A glycine near the end of a helix, its backbone left exposed by the lack of a side chain, marked the site on mycothiol acetyltransferase addressed by a 70-residue minibinder. Nonpolar residues lay beside it, with arginines farther out.

Target sequence: MPESFAIRPATRSDGAFLADMVVEAANWRPGSARPRHEVLGSPEHSRYLAGWMRPGDAGFVATSPTGEPIGAAWYRMFPRSDPGFGYLATGVPELIIGVRPIWRAHGVGRALLQRLAAHAASAGYQRLSLSVERGNFAATLYRSEGFAVTQPTSGRDIMVKRLR

Starting binder: LPNLMEYEEFKRFARRRLPLGPSAYRELTDVNRRLRAGEEPEPLARILRVFLSDEDYEYVATGGSARLSR

Here is the predicted structure of the unmutated complex.
Amino acid sequence: MPESFAIRPATRSDGAFLADMVVEAANWRPGSARPRHEVLGSPEHSRYLAGWMRPGDAGFVATSPTGEPIGAAWYRMFPRSDPGFGYLATGVPELIIGVRPIWRAHGVGRALLQRLAAHAASAGYQRLSLSVERGNFAATLYRSEGFAVTQPTSGRDIMVKRLR
Amino acid sequence: LPNLMEYEEFKRFARRRLPLGPSAYRELTDVNRRLRAGEEPEPLARILRVFLSDEDYEYVATGGSARLSR
């Protein structure tokens, strides 16, 4: 039987774990070891968490049977003047997701995406966006969850899921 | 950050107000110490902001003179 996990809403106290997930995502390539302080000190990554938890931020944390955090997915609204990698338009939240390596391929990422998308829909959003670097196998998961490439850029794709 | 909260005061603030585990607490207090030692401020301030709400960051960055809500 696969190991079980639970999902809970992210809270203000989860910022440190979400930072771990930003660093994990930045190091998605096999063998990548960008230092934590370099990733978190950079503007392009820190904007996904700066000031956690701002109004409009929402997310979910997956936990192991012993209660340890093992993955997270969250979204944030970015202004046009300070966009994330996956910025689509004003009013469209952009998501970030990370899963600890030993918990990958256990369905954690899929469950987090489904829960976050449902939450965004219930909050009244029409679309949810993300950015994925080319070559990142996670794009397969995103396509299976209804995200489609809408805007290829140099080295990255912006993917969008329509919500009802 | 000329008004950055003093290291000992920052440690008390963080312990009292921030729900951090031991590892995150050490990381945050180390960043404060490095900023006070004159290391390059912009990357280190970004790291502070990862761990602090906007309100708490403003309070810390002003040496406790900014207002805190409940």
């Amino acid at each position: 039987m696969p190991e079980s996990f639970a999902i809970r809403p992210a809270t203000r106290s989860d910022g440190a774990f979400l930072a771990d997930m930003v660093v994990e995502a930045a190091n998605w390539r096999p063998g990548s070891a960008r230092p934590r302080h370099e990733v978190l000190g950079s503007p392009e990554h820190s904007r996904y968490l700066a000031g956690w938890m701002r109004p409009g931020d929402a997310g979910f944390v997956a936990t192991s049977p012993t209660g340890e955090p093992i993955g997270a997915a969250w979204y944030r609204m970015f202004p046009r003047s300070d966009p994330g990698f996956g910025y689509l338009a004003t009013g469209v939240p952009e998501l970030i997701i990370g899963v600890r390596p030993i918990w990958r391929a256990h369905g954690v990422g899929r469950a987090l995406l489904q829960r976050l998308a449902a939450h965004a829909a219930s909050a009244g959003y029409q679309r949810l966006s993300l950015s994925v670097e080319r070559g990142n196998f996670a794009a397969t998961l995103y396509r299976s969850e209804g995200f489609a490439v809408t805007q290829p850029t140099s080295g990255r794709d912006i993917m969008v899921k329509r919500l009802r | 950050l000329p008004n950055l909260m003093e290291y000992e005061e920052f440690k008390r603030f963080a312990r009292r107000r921030l729900p951090l585990g031991p590892s995150a607490y050490r990381e945050l207090t180390d960043v404060n110490r490095r900023l006070r030692a004159g290391e390059e401020p912009e990357p280190l301030a970004r790291i502070l902001r990862v761990f602090l709400s906007d309100e708490d960051y403003e309070y810390v960055a002003t040496g406790g003179s900014a207002r805190l809500s409940r």

All structures and binding outcomes described here were computed rather than measured.

In the starting model, the binder's third helix ran across the target from His37, past that glycine, Gly41, to Gly51. On either side, binder Glu27 and Asp54 formed salt bridges with target Arg36 and Arg54, respectively. Each mutant was made from, and compared with, the best design so far, called the incumbent.

## Mutant 1: Ile47→Gln

Binder Ile47, in the third helix, rested against target His37, Leu40 and Gly41. With glutamine in its place, the binder was predicted to be far looser than the incumbent. It could not be placed reliably on the target, probably because a polar amide was a poor substitute for hydrocarbon against Leu40.

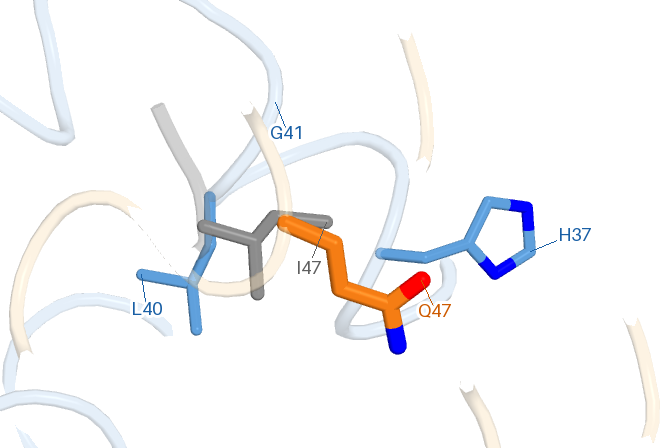
Ile47→Gln, with the old side chain in gray, the new one in orange, and target His37, Leu40 and Gly41 in blue. Throughout, dashed lines are the polar contacts of just the one model drawn; only those that persist from model to model count as bonds in the text.

## Mutant 2: Val50→Ser

One helical turn along, serine replaced binder Val50, which touched target Ser46 and Leu49. The modelled interaction suffered greatly, and no dependable binding position emerged. Being smaller and polar, serine presumably failed to cover the target leucine as valine's methyl groups had.

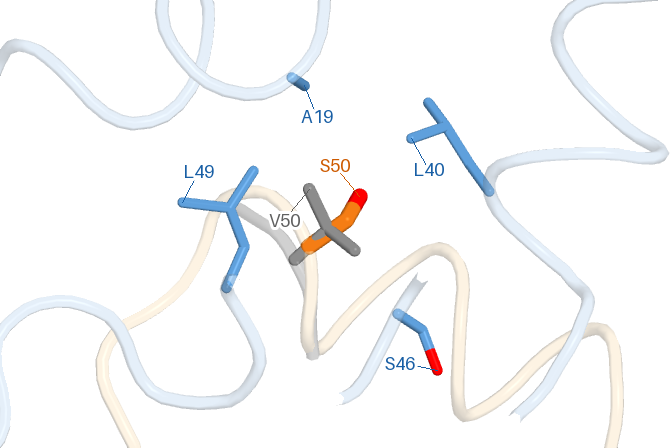
Val50→Ser, overlaid on the incumbent's pose, with target Ala19, Leu40, Ser46 and Leu49.

## Mutant 3: Ile47→Val and Leu52→Met

Binder Ile47, against target His37, Leu40 and Gly41, was shortened to valine, while loop residue Leu52, which grazed target Gly51 and Trp52, became methionine. The pair was a large loss for predicted binding and left the complex poorly defined. Valine may have been too short to fill isoleucine's place, but its effect could not be separated from that of the methionine.

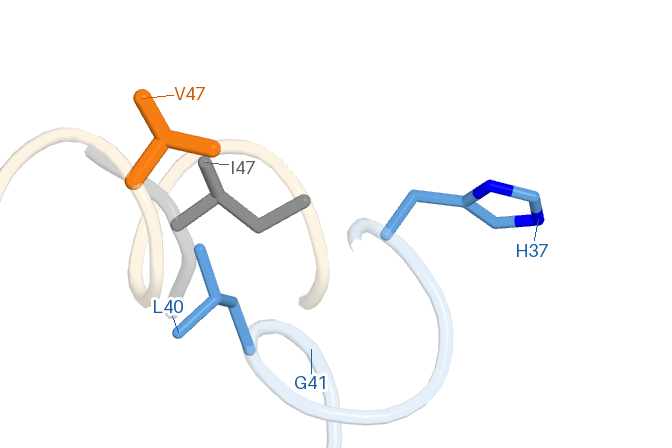
Ile47→Val, overlaid on the incumbent's pose, with target His37, Leu40 and Gly41.

## Mutant 4: Pro19→Lys and Thr62→Ser

Binder Pro19, in a loop touching target Ser13, became lysine, and Thr62, in the fourth helix with no stable target contact, became serine. Introducing both gave tighter predicted binding, and this mutant became the incumbent. Neither new residue engaged the target consistently, so the contacts did not explain the gain, and neither change could be credited alone.

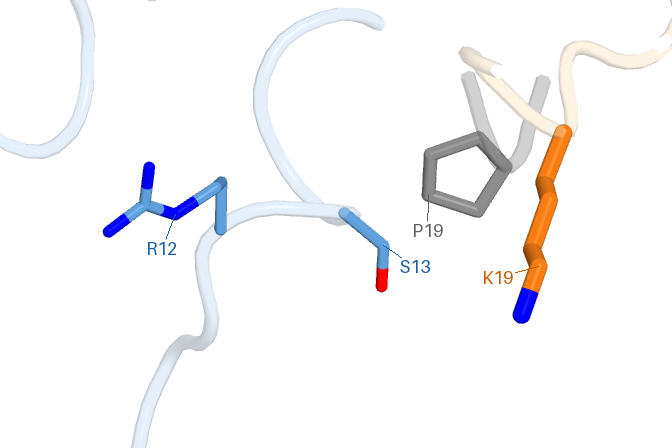
Pro19→Lys, with target Arg12 and Ser13.

## Mutant 5: Lys19→Arg and Ile47→Gln

The binder's new Lys19, which had no regular partner, became arginine, and glutamine again replaced Ile47 against target His37, Leu40 and Gly41. Binding was computed to be far looser than the incumbent's, with no clear placement on the target. Given the first mutant, glutamine was the likelier cause.

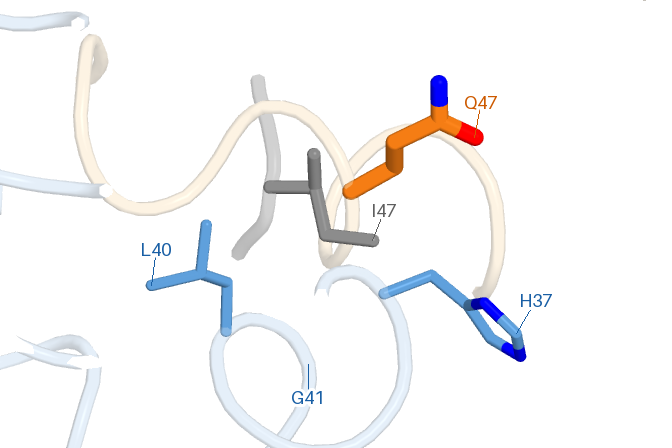
Ile47→Gln, with target His37, Leu40 and Gly41.

## Mutant 6: Arg46→Lys and Arg49→Tyr

Two arginines of the binder's third helix were changed, Arg46 to lysine and Arg49 to tyrosine. Arg46 had hydrogen-bonded to the backbone of target Gly41 and lain against Gly41, Pro43 and Ser46. Arg49 had touched target Ala50, shared a backbone hydrogen bond with Gly51 and sat near the like charge of Arg54.

The predicted interaction suffered severely, and no trustworthy arrangement remained. Lysine kept the charge but lacked the flat guanidinium group that may have suited the exposed backbone, although the tyrosine could equally have been responsible.

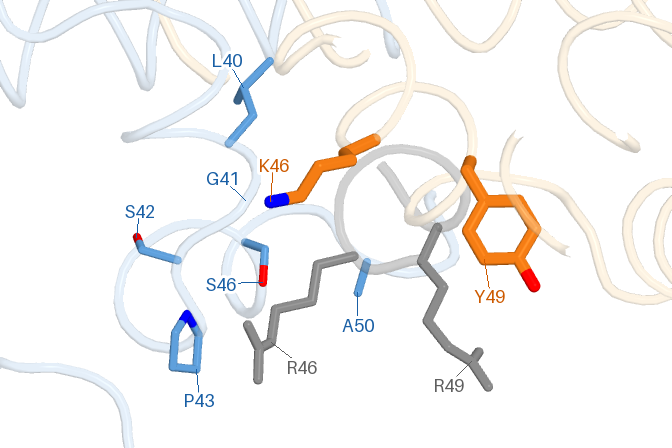
Arg46→Lys and Arg49→Tyr, overlaid on the incumbent's pose, with target residues including Gly41, Pro43, Ser46 and Ala50.

## Mutant 7: Val50→Asn and Ser53→Gln

Asparagine replaced binder Val50 against target Ser46 and Leu49, and glutamine replaced loop residue Ser53, which brushed target Arg12, Gly51 and Trp52. This was a heavy loss for modelled binding, and the binder's position became uncertain. As with serine, a polar group at position 50 probably suited the target leucine poorly, though Gln53 may have contributed.

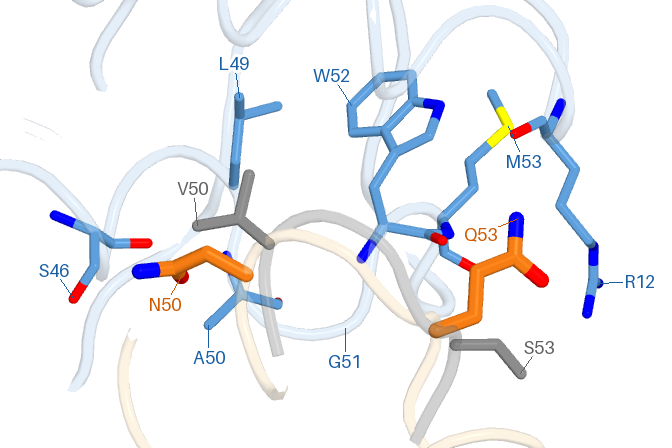
Val50→Asn and Ser53→Gln, overlaid on the incumbent's pose, with target residues including Arg12, Ser46, Leu49 and Trp52.

## Mutant 8: Arg49→Val

Binder Arg49, which met target Ala50 and the backbone of Gly51 close to Arg54, was changed alone to valine. Far looser predicted binding followed, without a reliable docked structure. Any relief of charge repulsion was apparently outweighed. Valine, short and less favorable in a helix, may have lost packing or disturbed the backbone that bonded to Gly51.

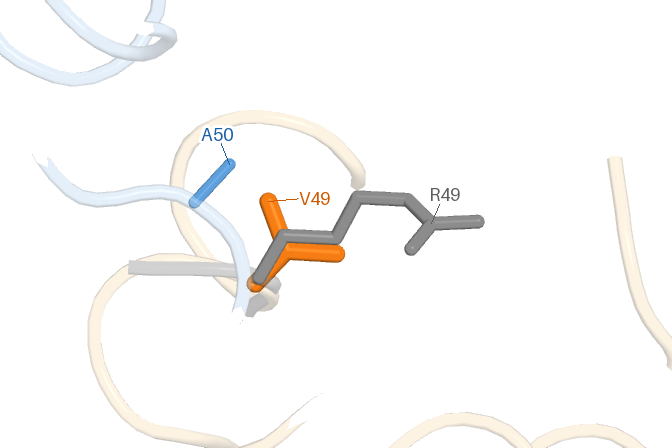
Arg49→Val, overlaid on the incumbent's pose, with target Ala50.

## Mutant 9: Ser53→Arg

Arginine replaced binder Ser53, in light contact with target Arg12, Gly51 and Trp52. The mutant was predicted to bind more loosely than the incumbent. Arg53 lay against target Arg12, bringing positive charges together, and binder Asp54 lost its packing against target Arg54. Repulsion plausibly unsettled this edge of the interface.

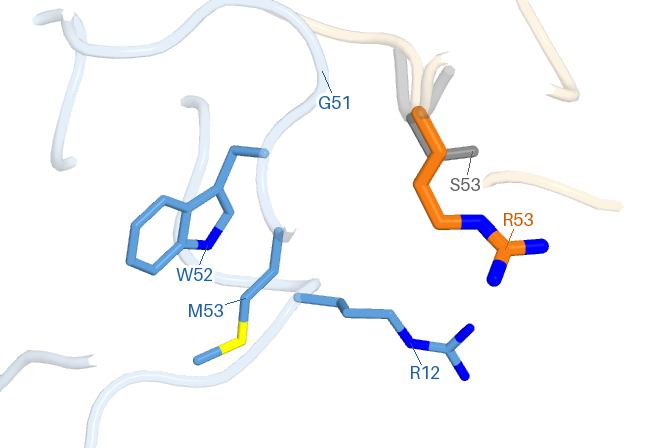
Ser53→Arg, with target Arg12, Gly51, Trp52 and Met53.

## Mutant 10: Glu27→Arg

Binder Glu27, in the second helix, lay against target Arg36 and formed a salt bridge with it. When it became arginine, the computed interaction suffered badly, and no convincing complex was obtained. The likely reason was that charge reversal turned an attraction into a repulsion.

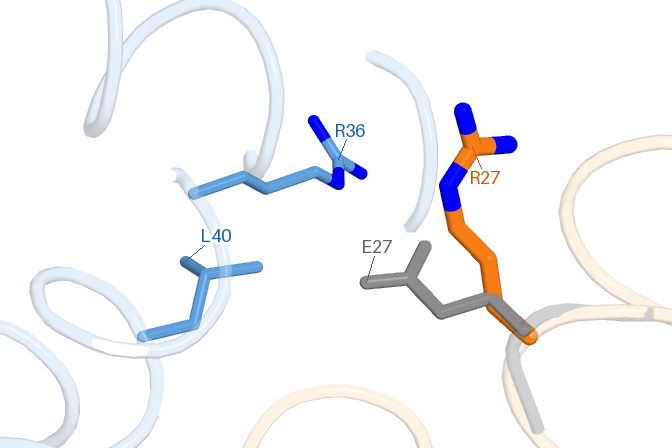
Glu27→Arg, overlaid on the incumbent's pose, with target Arg36 and Leu40.

## Mutant 11: Ile47→Gln

Glutamine again replaced binder Ile47 against target His37, Leu40 and Gly41, now as the sole change to the incumbent carrying Lys19 and Ser62. It was a large loss for predicted binding, leaving the binder without a settled position. The polar side chain thus appeared sufficient to account for the fifth mutant, without Arg19.

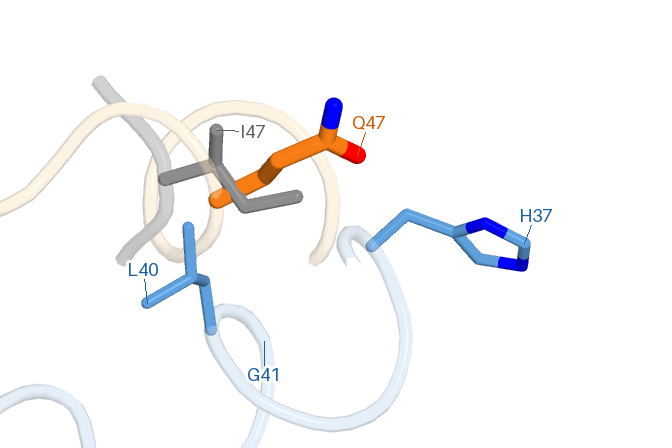
Ile47→Gln, beside target His37, Leu40 and Gly41.

## Mutant 12: Asn32→His

Binder Asn32, in the second helix, had no consistent contact with the target. Introducing histidine there gave tighter predicted binding, and the change was carried forward. His32 made no lasting contact either, so the interface offered no direct explanation.

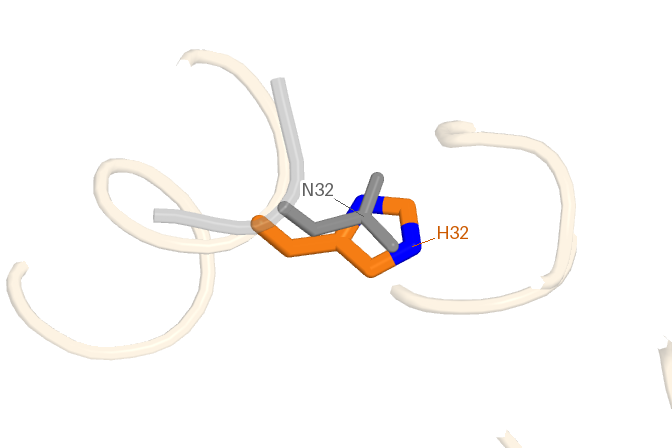
Asn32→His, with no target residue near enough to be drawn.

## Mutant 13: Pro43→Lys

Lysine replaced binder Pro43, which touched target Gly41 from the early part of the third helix. The mutant was predicted to bind more tightly than the incumbent and took its place. Lys43 kept the Gly41 contact, reached target His37 and formed a salt bridge with Glu38, while binder Glu27 gained a hydrogen bond to His37. Lysine probably suited the position because its flexible hydrocarbon stem could lie along the target helix while its charged tip met the carboxylate.

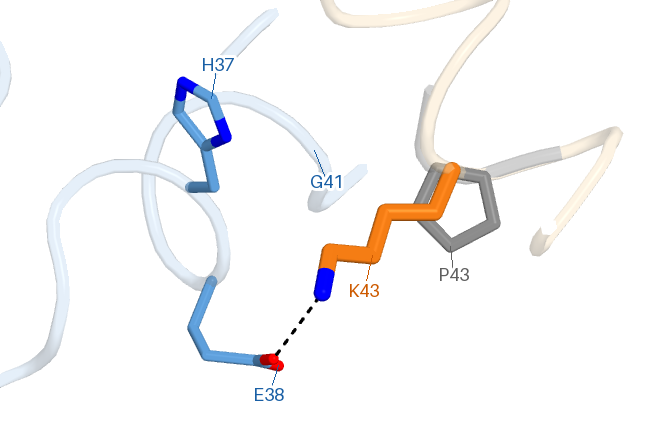
Pro43→Lys, with target His37, Glu38 and Gly41.

## Mutant 14: Arg34→Asn

Binder Arg34, in the second helix, only skimmed target His37 and was changed to asparagine. The modelled interaction was essentially unaffected, and the incumbent was retained. Asn34 had no regular target contact, suggesting that the arginine's glancing touch had contributed little.

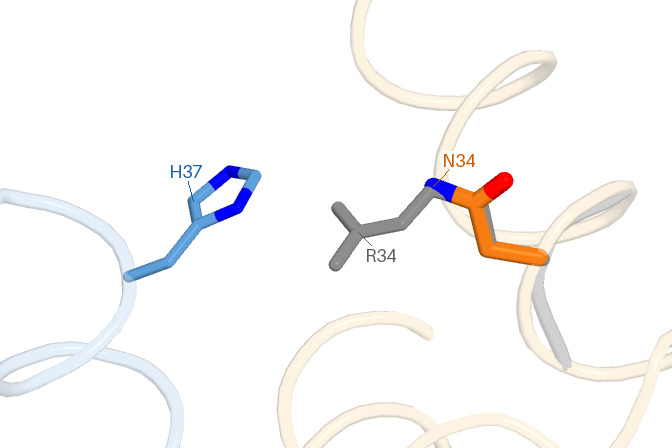
Arg34→Asn, with target His37.

## Mutant 15: Ile47→Met

Methionine replaced binder Ile47 against target His37, Leu40 and Gly41. This was a loss for predicted binding. Met47 still met His37 and Leu40 but no longer Gly41, and binder Glu27 lost its hydrogen bond to His37. Nonpolar character seemed to preserve the docking that glutamine had not, while isoleucine's particular length and branching probably gave the closer fit.

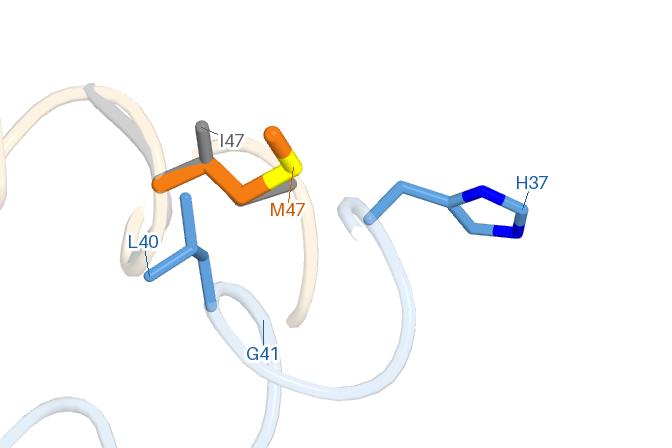
Ile47→Met, with target His37, Leu40 and Gly41.

## Mutant 16: Glu27→Arg and Arg49→Glu

Binder Glu27, engaged with target Arg36 and His37, became arginine, and Arg49, backbone-bonded to target Gly51 near Arg54, became glutamate. Together the reversals gave far looser predicted binding and no well-defined complex. Glu49 might in principle have attracted Arg54, but any such benefit did not rescue a design containing Arg27, already damaging on its own.

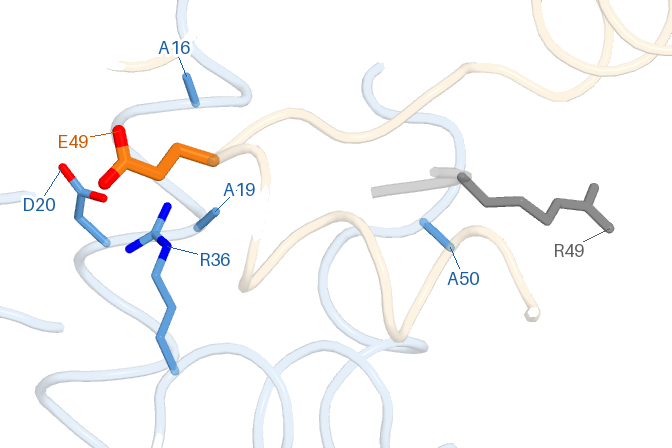
Arg49→Glu, overlaid on the incumbent's pose, with target Ala16, Ala19, Asp20, Arg36 and Ala50.

## Mutant 17: Leu20→Gln and Glu27→Asp

Binder Leu20, a loop residue grazing target Ala16, became glutamine, and Glu27, the partner of target Arg36 and His37, was shortened to aspartate. The binder was computed to be far looser than the incumbent. Gln20 brushed target Ser13 and Ala16. Asp27 kept the salt bridge but lost the packing against Arg36 and the hydrogen bond to His37, and a backbone hydrogen bond between binder Leu52 and target Gly51 also disappeared. Shorter reach was a plausible cause, though Gln20 could not be excluded.

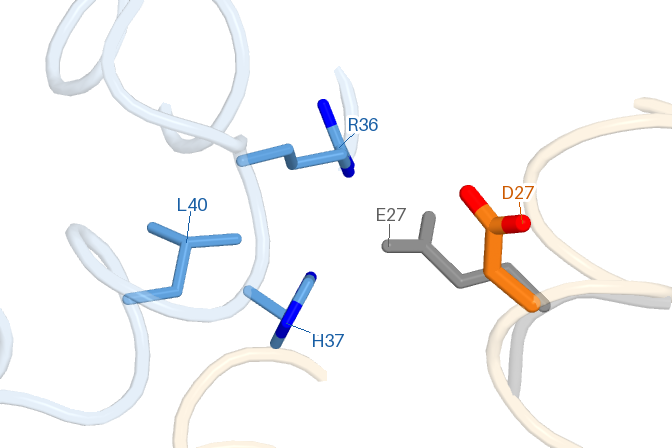
Glu27→Asp, with target Arg36, His37 and Leu40.

## Mutant 18: Glu27→Asp and Arg70→Lys

Aspartate again replaced binder Glu27 beside target Arg36 and His37, while the terminal Arg70, with no stable target contact, became lysine. The predicted interaction suffered greatly. Asp27 kept both the salt bridge and the hydrogen bond this time, yet still did not pack against Arg36. That shared loss suggested that glutamate's extra methylene mattered, although aspartate was never tested alone.

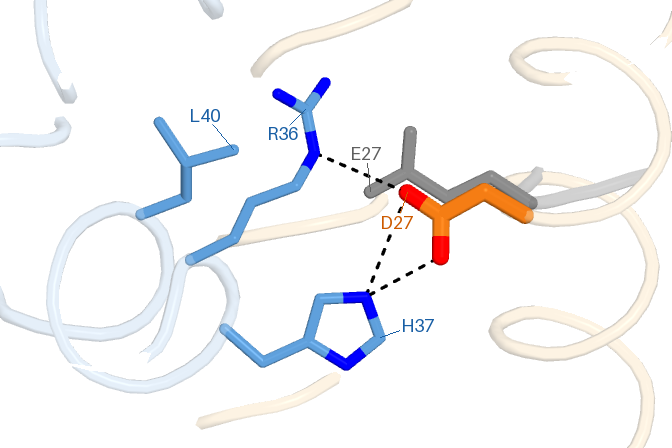
Glu27→Asp, beside target Arg36, His37 and Leu40.

## Mutant 19: Lys43→Tyr

Tyrosine replaced binder Lys43, which lay against target His37 and Gly41 and paired with Glu38. The change was a large loss for modelled binding, and the binder could no longer be positioned with confidence. Proline had docked without the salt bridge, so the missing charge was probably only part of the reason. The bulky ring may also have crowded the target helix.

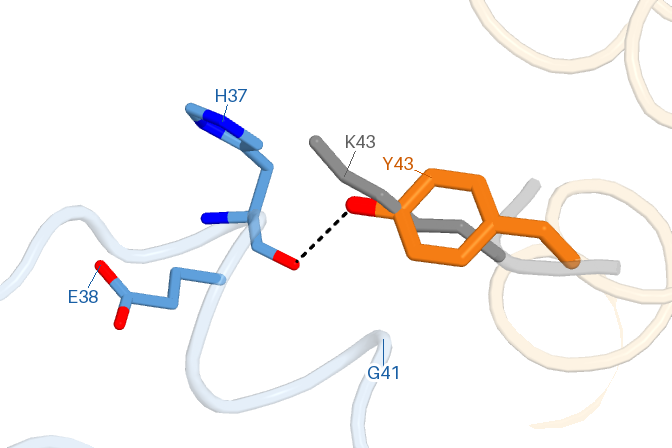
Lys43→Tyr, with target His37, Glu38 and Gly41.

## The final design and the target's preferences

The best design was mutant 13, which carried Pro19→Lys, Asn32→His, Pro43→Lys and Thr62→Ser. It was predicted to bind far better than the starting design, through a confidently modelled interface.

Final binder: LPNLMEYEEFKRFARRRLKLGPSAYRELTDVHRRLRAGEEPEKLARILRVFLSDEDYEYVASGGSARLSR

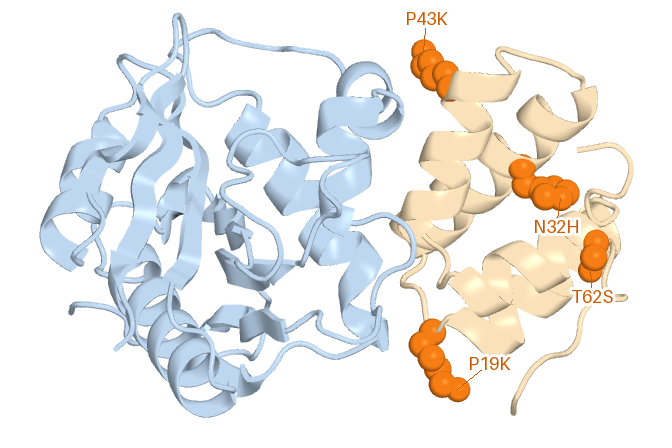
The whole final complex, with the target in pale blue, the binder in pale orange and the side chains that differ from the start as orange spheres.

The predictions favored a closely fitted nonpolar center on the binder's third helix: isoleucine at position 47 against target His37, Leu40 and Gly41, and valine at 50 against target Ser46 and Leu49. Around it they favored long, complementary charged side chains, with glutamate at 27 for target Arg36 and lysine at 43 for target Glu38. They also favored keeping binder Arg49 despite the nearby like charge, and possibly Arg46 on the Gly41 backbone, although Arg46 was never changed alone.

Binder Phe51 against target Ala16, the Leu52 backbone bonded to target Gly51, and Asp54 paired with target Arg54 completed the interface, but their individual requirements went untested. Binder Lys19, His32 and Ser62 accompanied predicted gains that the contacts did not explain.

The predictions disfavored polar residues in the nonpolar center, methionine at 47, valine at 49, tyrosine at 43, and positive charge at 27 or 53, facing target arginines. Less certainly, since the evidence came from paired changes, they also disfavored shorter side chains at 27 and 47, even when the chemistry was conserved.